Q: The target is Heat shock protein DnaJ domain protein: MQQKKLSPENVYKASRILDLGERASLADIKNRYRKLIKSWHPDKCNDKPEQCREKTKEITWAYEIIVSYCNNYLYSFKKDDIVNNLPVDIQMKERWKKQFMDGHFSL
The starting nanobody, numbered sequentially like the target, is: QVQLQESGGGLVQPGGSLRLSCAASGSISGAIIVGWYRQAPGKQREPVAISYRGLDPEYAEPVKGRFTISRDNAQNKVYLQMNSLKPEDTAVYYCWLDLFDEPEGSWGQGTQVTVSS

Here is the predicted structure of the unmutated complex.
Amino acid sequence: MQQKKLSPENVYKASRILDLGERASLADIKNRYRKLIKSWHPDKCNDKPEQCREKTKEITWAYEIIVSYCNNYLYSFKKDDIVNNLPVDIQMKERWKKQFMDGHFSL
Amino acid sequence: QVQLQESGGGLVQPGGSLRLSCAASGSISGAIIVGWYRQAPGKQREPVAISYRGLDPEYAEPVKGRFTISRDNAQNKVYLQMNSLKPEDTAVYYCWLDLFDEPEGSWGQGTQVTVSS
Repeated sequence: MQQKKLSPENVYKASRILDLGERASLADIKNRYRKLIKSWHPDKCNDKPEQCREKTKEITWAYEIIVSYCNNYLYSFKKDDIVNNLPVDIQMKERWKKQFMDGHFSL
Repeated sequence: QVQLQESGGGLVQPGGSLRLSCAASGSISGAIIVGWYRQAPGKQREPVAISYRGLDPEYAEPVKGRFTISRDNAQNKVYLQMNSLKPEDTAVYYCWLDLFDEPEGSWGQGTQVTVSS
């Protein structure tokens, strides 16, 4: 079984190879990998097959590193941290409720 | 070098089933891309089923729900289960692997599938 080196350097490098933003869902990461690996499919590499083979290896290595990162991620279950990690529409509803309950939204 | 041999083709009536097998002469555990392609007379070779490591398999639209790709790394084999076969599935079927030791991967010699009443 090939061991993945889970290190800050490898995670950052992998994120750049997959062209991930600063935040991405698991679905976004998988979709990015799918698009990249298909774009380097050997059927599209008539002129430079070695380049596509190396890209395929690089992209797959990057995806496996990011999956390892996600599988070992330590989620915070502190109340304030939970709100900040919910979908944006839910976050906005929770922040609005907080302001209303505190009475700061008086005007 | 890894050599591929397809088998399991033959003549079958419409609605029938066949299971194609692709035997590899060496380890397939390093393959990132595993695929089945087909070529009908007078047509270009086209993908039928493709499996990328870490993703669910993808299928050409005409075969979705009828064909299933799978592999057995321990036996170095790849399979294509073909159900509800139609005359338009008639073709030579090829397996293909993306092996890191090969510049463009490996092609087998193919196995003929003929669907006819």

A: All structures and changes in binding described here are computed, not measured.

Q: The first round is D98→L in the binder's CDR3, where the aspartate only grazes target T56. Would this be considered an affinity-maturing change?

A: Yes, it is predicted to mature affinity, and L98 is carried forward. The leucine lightly touches target R53, T56 and K57. Binder R53 gains contact with target T60, and E102's backbone hydrogen bond moves from target R53 to K57, while W96 and E104 loosen against target P42 and P49. Leucine may be easier than a charged group to shelter against this helix.

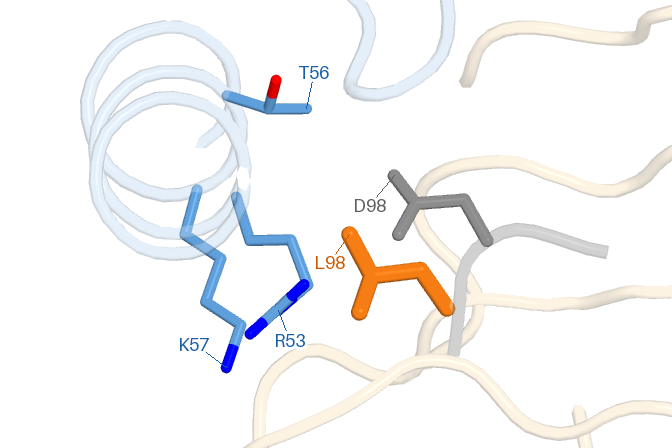
D98→L beside target R53, T56 and K57, with the old side chain gray, the new one orange and target residues blue. The close-ups each come from a single predicted structure, whose polar contacts are dashed; the text goes by what most predictions agree on, which may be fewer bonds.

Q: In CDR2, binder R53 makes a backbone hydrogen bond to target Y33, rests on T60 and forms a salt bridge with E64. Is binding impaired by R53→K?

A: No, predicted binding is preserved, and the best design so far keeps arginine. Lysine retains those interactions and also packs against E64, so either positive side chain seems to serve.

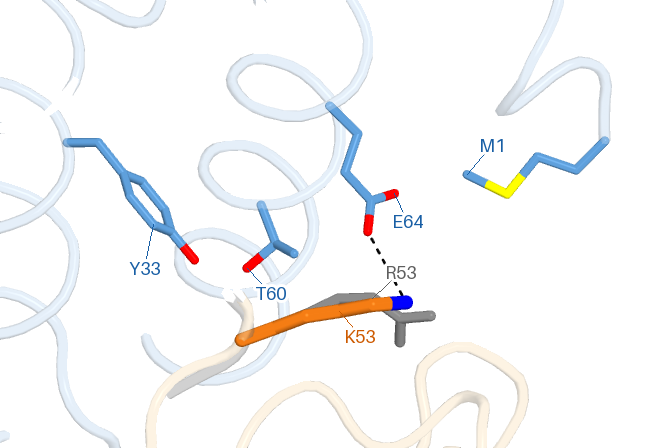
R53→K with target Y33, T60 and E64.

Q: Binder I33, in CDR1, lies against target H41 and T56. Is I33→T harmful or helpful?

A: Harmful in the model, so it is dropped. Threonine loses H41 and only brushes T56, although binder L98 now settles against T56. The smaller, more polar side chain probably fills the space less well.

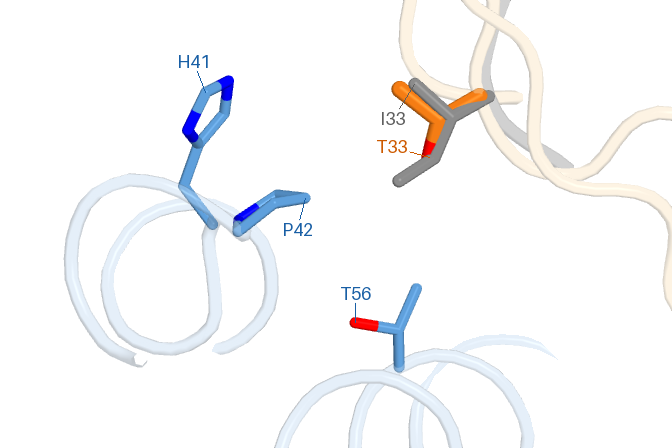
I33→T with target H41, P42 and T56.

Q: Its neighbor I32 sits against target T56, K57 and T60. Claim: the I32→Q variant binds better than the best design so far. Agree or disagree?

A: Disagree; it is predicted to bind far worse, with no reliable placement on the target. The threonine methyl groups and the lysine's carbon chain plausibly favor a hydrophobic partner over an amide.

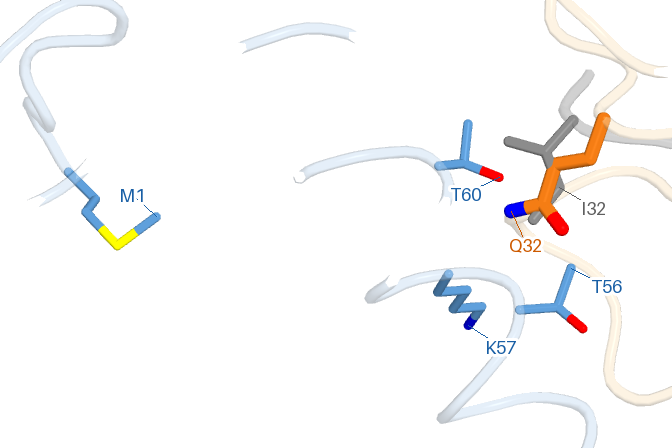
I32→Q with target T56, K57 and T60.

Q: Next come R53→S, L55→F and G105→I together. Binder R53 pairs with target E64, L55 in CDR2 nestles against target K30, Y33 and R34, and G105 in CDR3 skims target R53. Any binding benefit?

A: None. The set is a large predicted liability and leaves the binding geometry uncertain. Serine cannot form the salt bridge, and the bulkier residues may crowd their surroundings, but their effects cannot be separated.

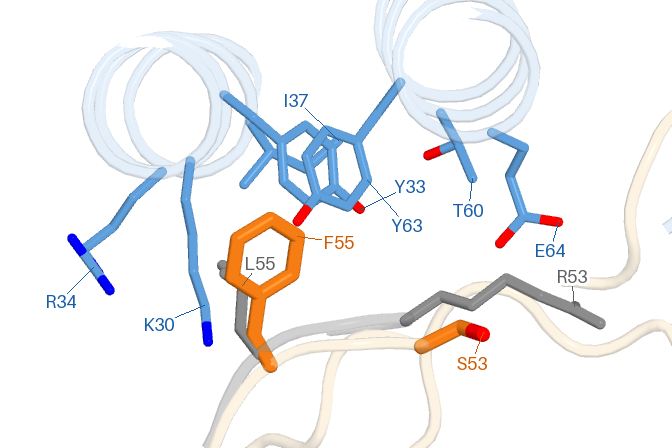
L55→F and R53→S laid onto the earlier design's pose, near target K30, Y33, R34 and E64.

Q: Would I33→R, F100→H and G105→R together mature affinity? Binder I33 contacts target H41 and T56, F100 in CDR3 contacts M1 and K57, and G105 is just within reach of target R53.

A: No, modelled affinity erodes sharply, and no dependable complex emerges. Adding arginines near a helix already bearing R53 and K57 may cause repulsion, though no single change can be blamed.

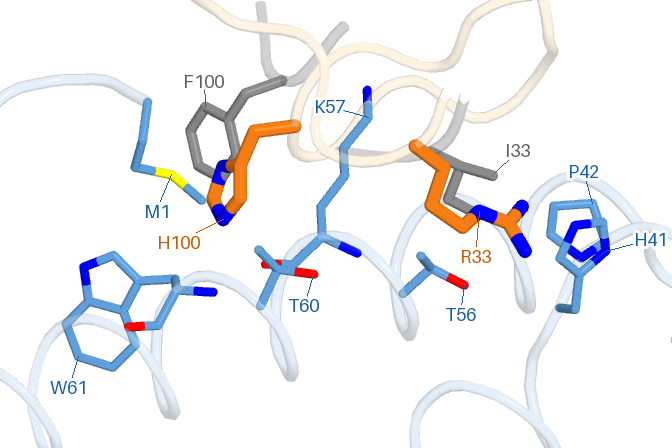
F100→H and I33→R laid onto the earlier design's pose, near target H41, T56 and K57.

Q: Binder W96, at the base of CDR3, touches target H41 and P42 only lightly. Is binding impaired by W96→V?

A: Yes, predicted binding is severely impaired, and the model cannot place the binder with confidence. Such light contacts don't explain the loss; the large ring may support the binder's own loop.

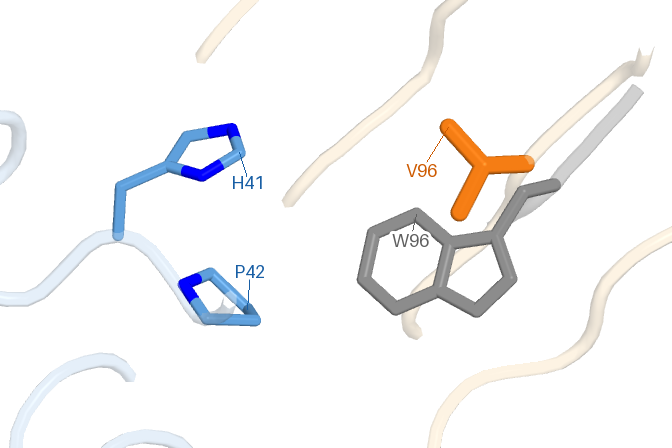
W96→V with target H41 and P42.

Q: Binder L99 in CDR3 has only a glancing contact with target K57. Is L99→N harmful or helpful?

A: Neither, by the prediction, and leucine stays. Asparagine grazes K57 in the same way, suggesting that this side chain contributes little to the interface.

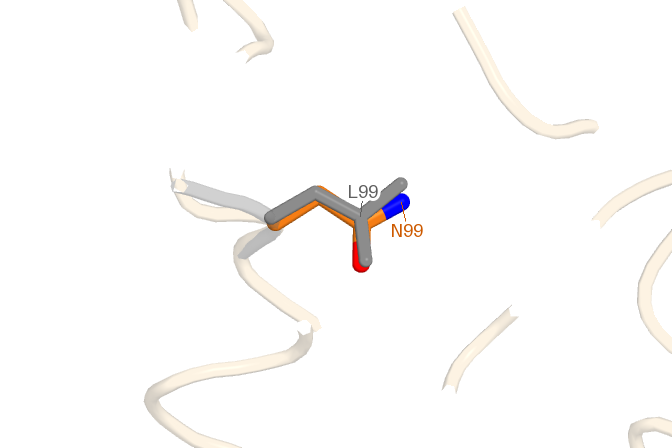
L99→N, with no target residue close enough to be drawn.

Q: Binder L98 brushes target R53, T56 and K57, while E102 and P103 make backbone hydrogen bonds to target K57 and R53, respectively. Claim: L98→I, E102→N and P103→V together give a better binder. Agree or disagree?

A: Disagree; computed binding is much worse, without a trustworthy pose. Backbone bonds depend on loop shape, which these changes may disturb, but none is isolated.

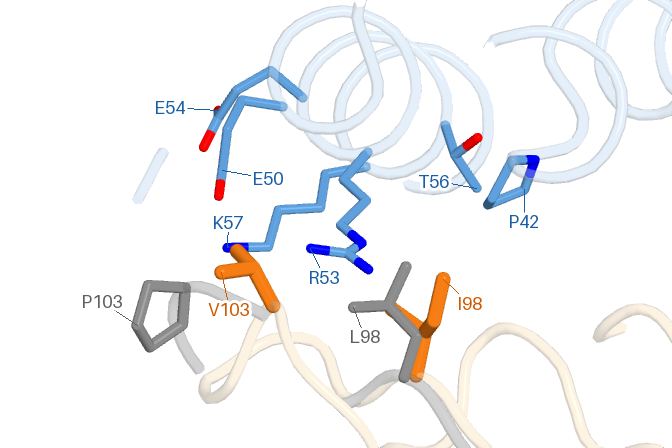
P103→V and L98→I near target R53, T56 and K57.

Q: Binder E58 in CDR2 forms a salt bridge with target K38, L99 skims K57, and P103 bonds to target R53 through the backbone. Any benefit from E58→D, L99→P and P103→F?

A: None; the predicted penalty is large, and the docking is uncertain. Aspartate may be too short to reach K38, or relocating a proline may reshape CDR3.

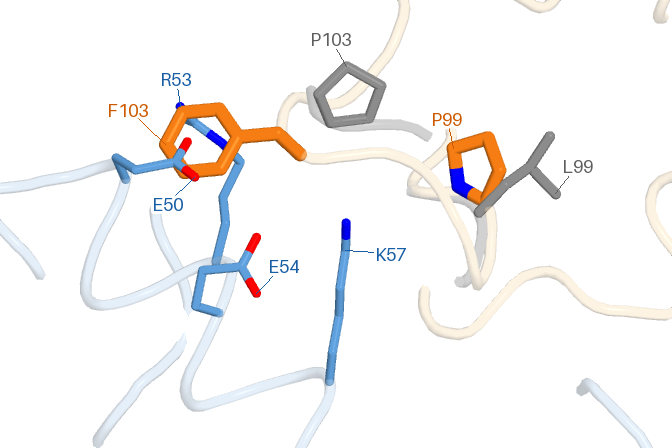
P103→F and L99→P laid onto the earlier design's pose, near target E50, R53, E54 and K57.

Q: Would L55→M, L99→D and P103→E count as affinity maturation? Binder L55 lies on target K30, Y33 and R34, L99 is at the edge of K57, and P103 has its backbone bond to target R53.

A: No, predicted affinity erodes, and the pose is unresolved. Methionine may fit less snugly, or the loop may miss proline's rigidity; the combination leaves the cause open.

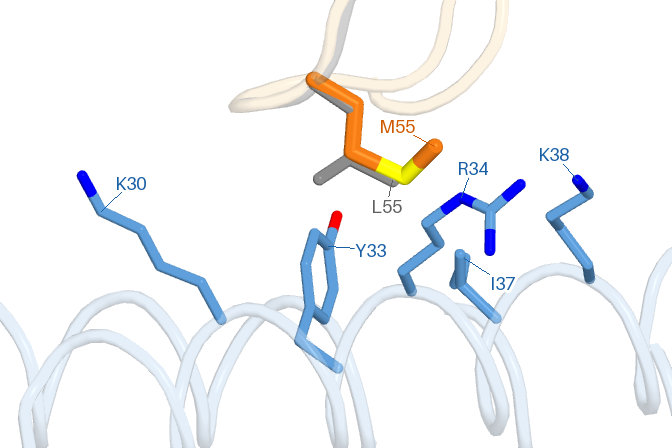
L55→M with target K30, Y33 and R34.

Q: Back to binder I33, against target H41 and T56. Is binding impaired by I33→L?

A: Yes, heavily in the prediction, with no convincing bound arrangement. Leucine matches isoleucine in size and hydrophobicity, while threonine shares its branching near the backbone. Since both fall short, the position seems to need isoleucine's shape and hydrophobic bulk together.

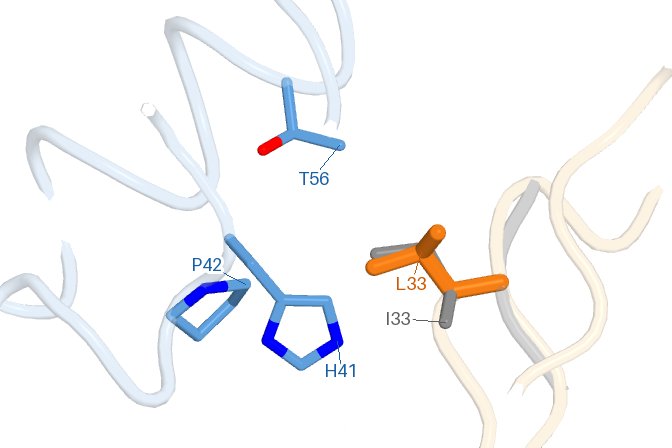
I33→L with target H41, P42 and T56.

Q: Now R53→K, D101→N and E104→P. Binder R53 engages target Y33, T60 and E64. In CDR3, D101 has no lasting target contact and E104 only grazes target R53. Harmful or helpful?

A: Very helpful, the model indicates, and all three are carried forward. K53 keeps the Y33 and E64 bonds, N101 hydrogen-bonds to and rests on target K57, and P104 packs against target C45 and P49.

The pose shifts: binder Y37 and W96 settle onto target P42, and E58 gains a salt bridge with R34. Binder I32 loses its packing on K57, I33 its packing on T56, and Y37 its hydrogen bond to target D43. R53→K alone was neutral, so the CDR3 changes are the likelier source, perhaps by adding contacts and stiffening the loop, though neither is tested alone.

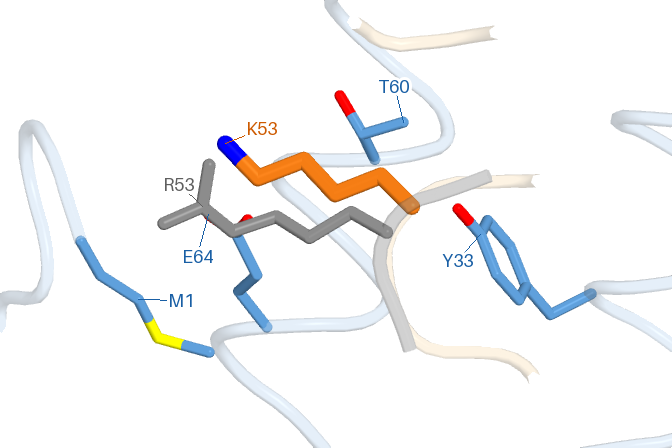
R53→K with target Y33, T60 and E64.

Q: Binder K53 holds target Y33 and E64, F100 leans on K57, and P104 covers C45 and P49. Claim: K53→P, F100→R and P104→E together beat the best design so far. Agree or disagree?

A: Disagree; the variant is expected to bind far worse and has no well-defined pose. It removes the charge facing E64, puts a positive charge beside K57 and gives up the proline's packing, any of which could contribute.

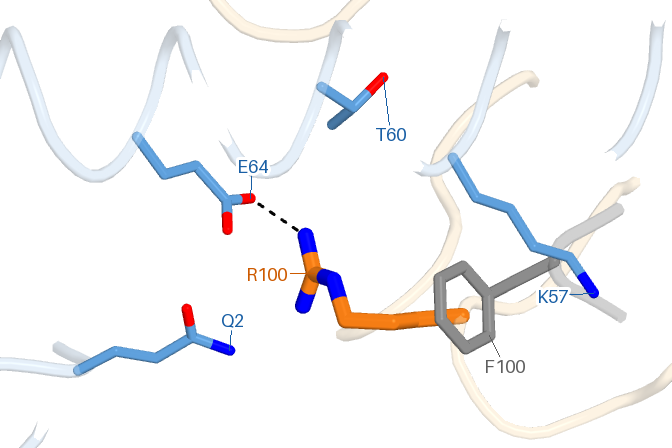
F100→R near target K57, T60 and E64.

Q: Binder Y52 in CDR2 rests against target I37 and K38. Any binding benefit from Y52→F?

A: None. It is a predicted liability, so tyrosine stays. Phenylalanine keeps both contacts, but binder E58 no longer packs against K38. The hydroxyl may help organize that neighboring interaction.

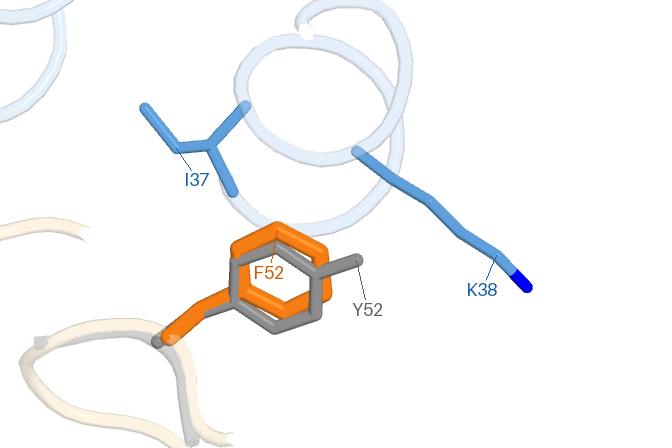
Y52→F with target I37 and K38.

Q: Binder G105 now sits at the fringe of target N46. Would G105→P be an affinity-maturing change?

A: Yes, computed affinity improves, and it is kept. Proline also only grazes N46, so that contact doesn't explain the gain. It may steady CDR3 next to P104.

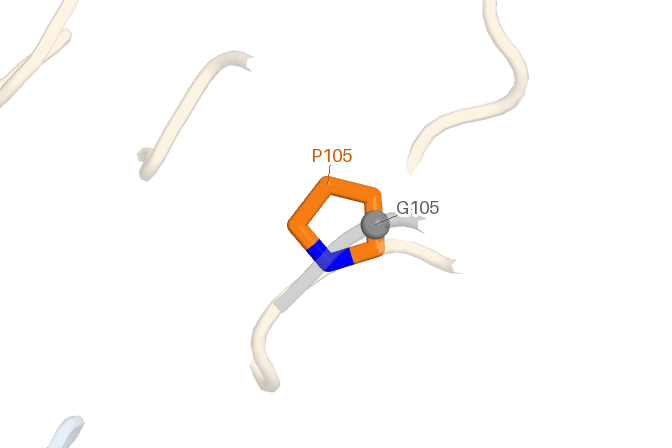
G105→P, with no target residue close enough to be drawn.

Q: Which design is best overall?

A: The one carrying R53→K, D98→L, D101→N, E104→P and G105→P, which is predicted to bind far better than the start, with a confidently modelled interface.

Its sequence is: QVQLQESGGGLVQPGGSLRLSCAASGSISGAIIVGWYRQAPGKQREPVAISYKGLDPEYAEPVKGRFTISRDNAQNKVYLQMNSLKPEDTAVYYCWLLLFNEPPPSWGQGTQVTVSS

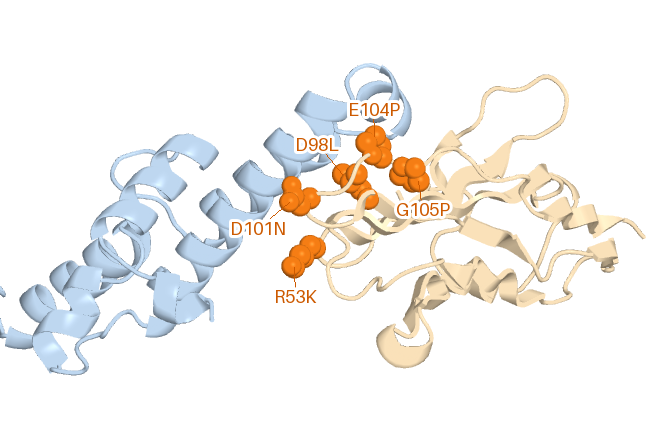
The whole final complex, with the target pale blue, the binder pale orange and side chains that differ from the start as orange spheres.

Q: What does this target want from a binder?

A: The predictions favor hydrophobic packing along its helices, flanked by matched charges. In the final model, binder I32 covers target I37, T56 and T60; L55 lies on K30, Y33 and R34; and Y52 meets I37 and K38. Lysine or arginine at binder position 53 suits target E64, while binder E58 pairs with R34 and K38.

Binder Y37, W96 and W107 gather aromatic rings around target P42. In CDR3, the models favor L98 against target C52 and T56, F100 against K57, a neutral N101 that now hydrogen-bonds to target R53, and prolines at 104 and 105, the first covering C45 and P49. Binder position 99 tolerates asparagine.

The predictions argue against glutamine at binder position 32, threonine or leucine at 33, valine at 96 and removing Y52's hydroxyl. Added positive charge near target R53 and K57 also looks unfavorable, though that evidence comes only from combined changes.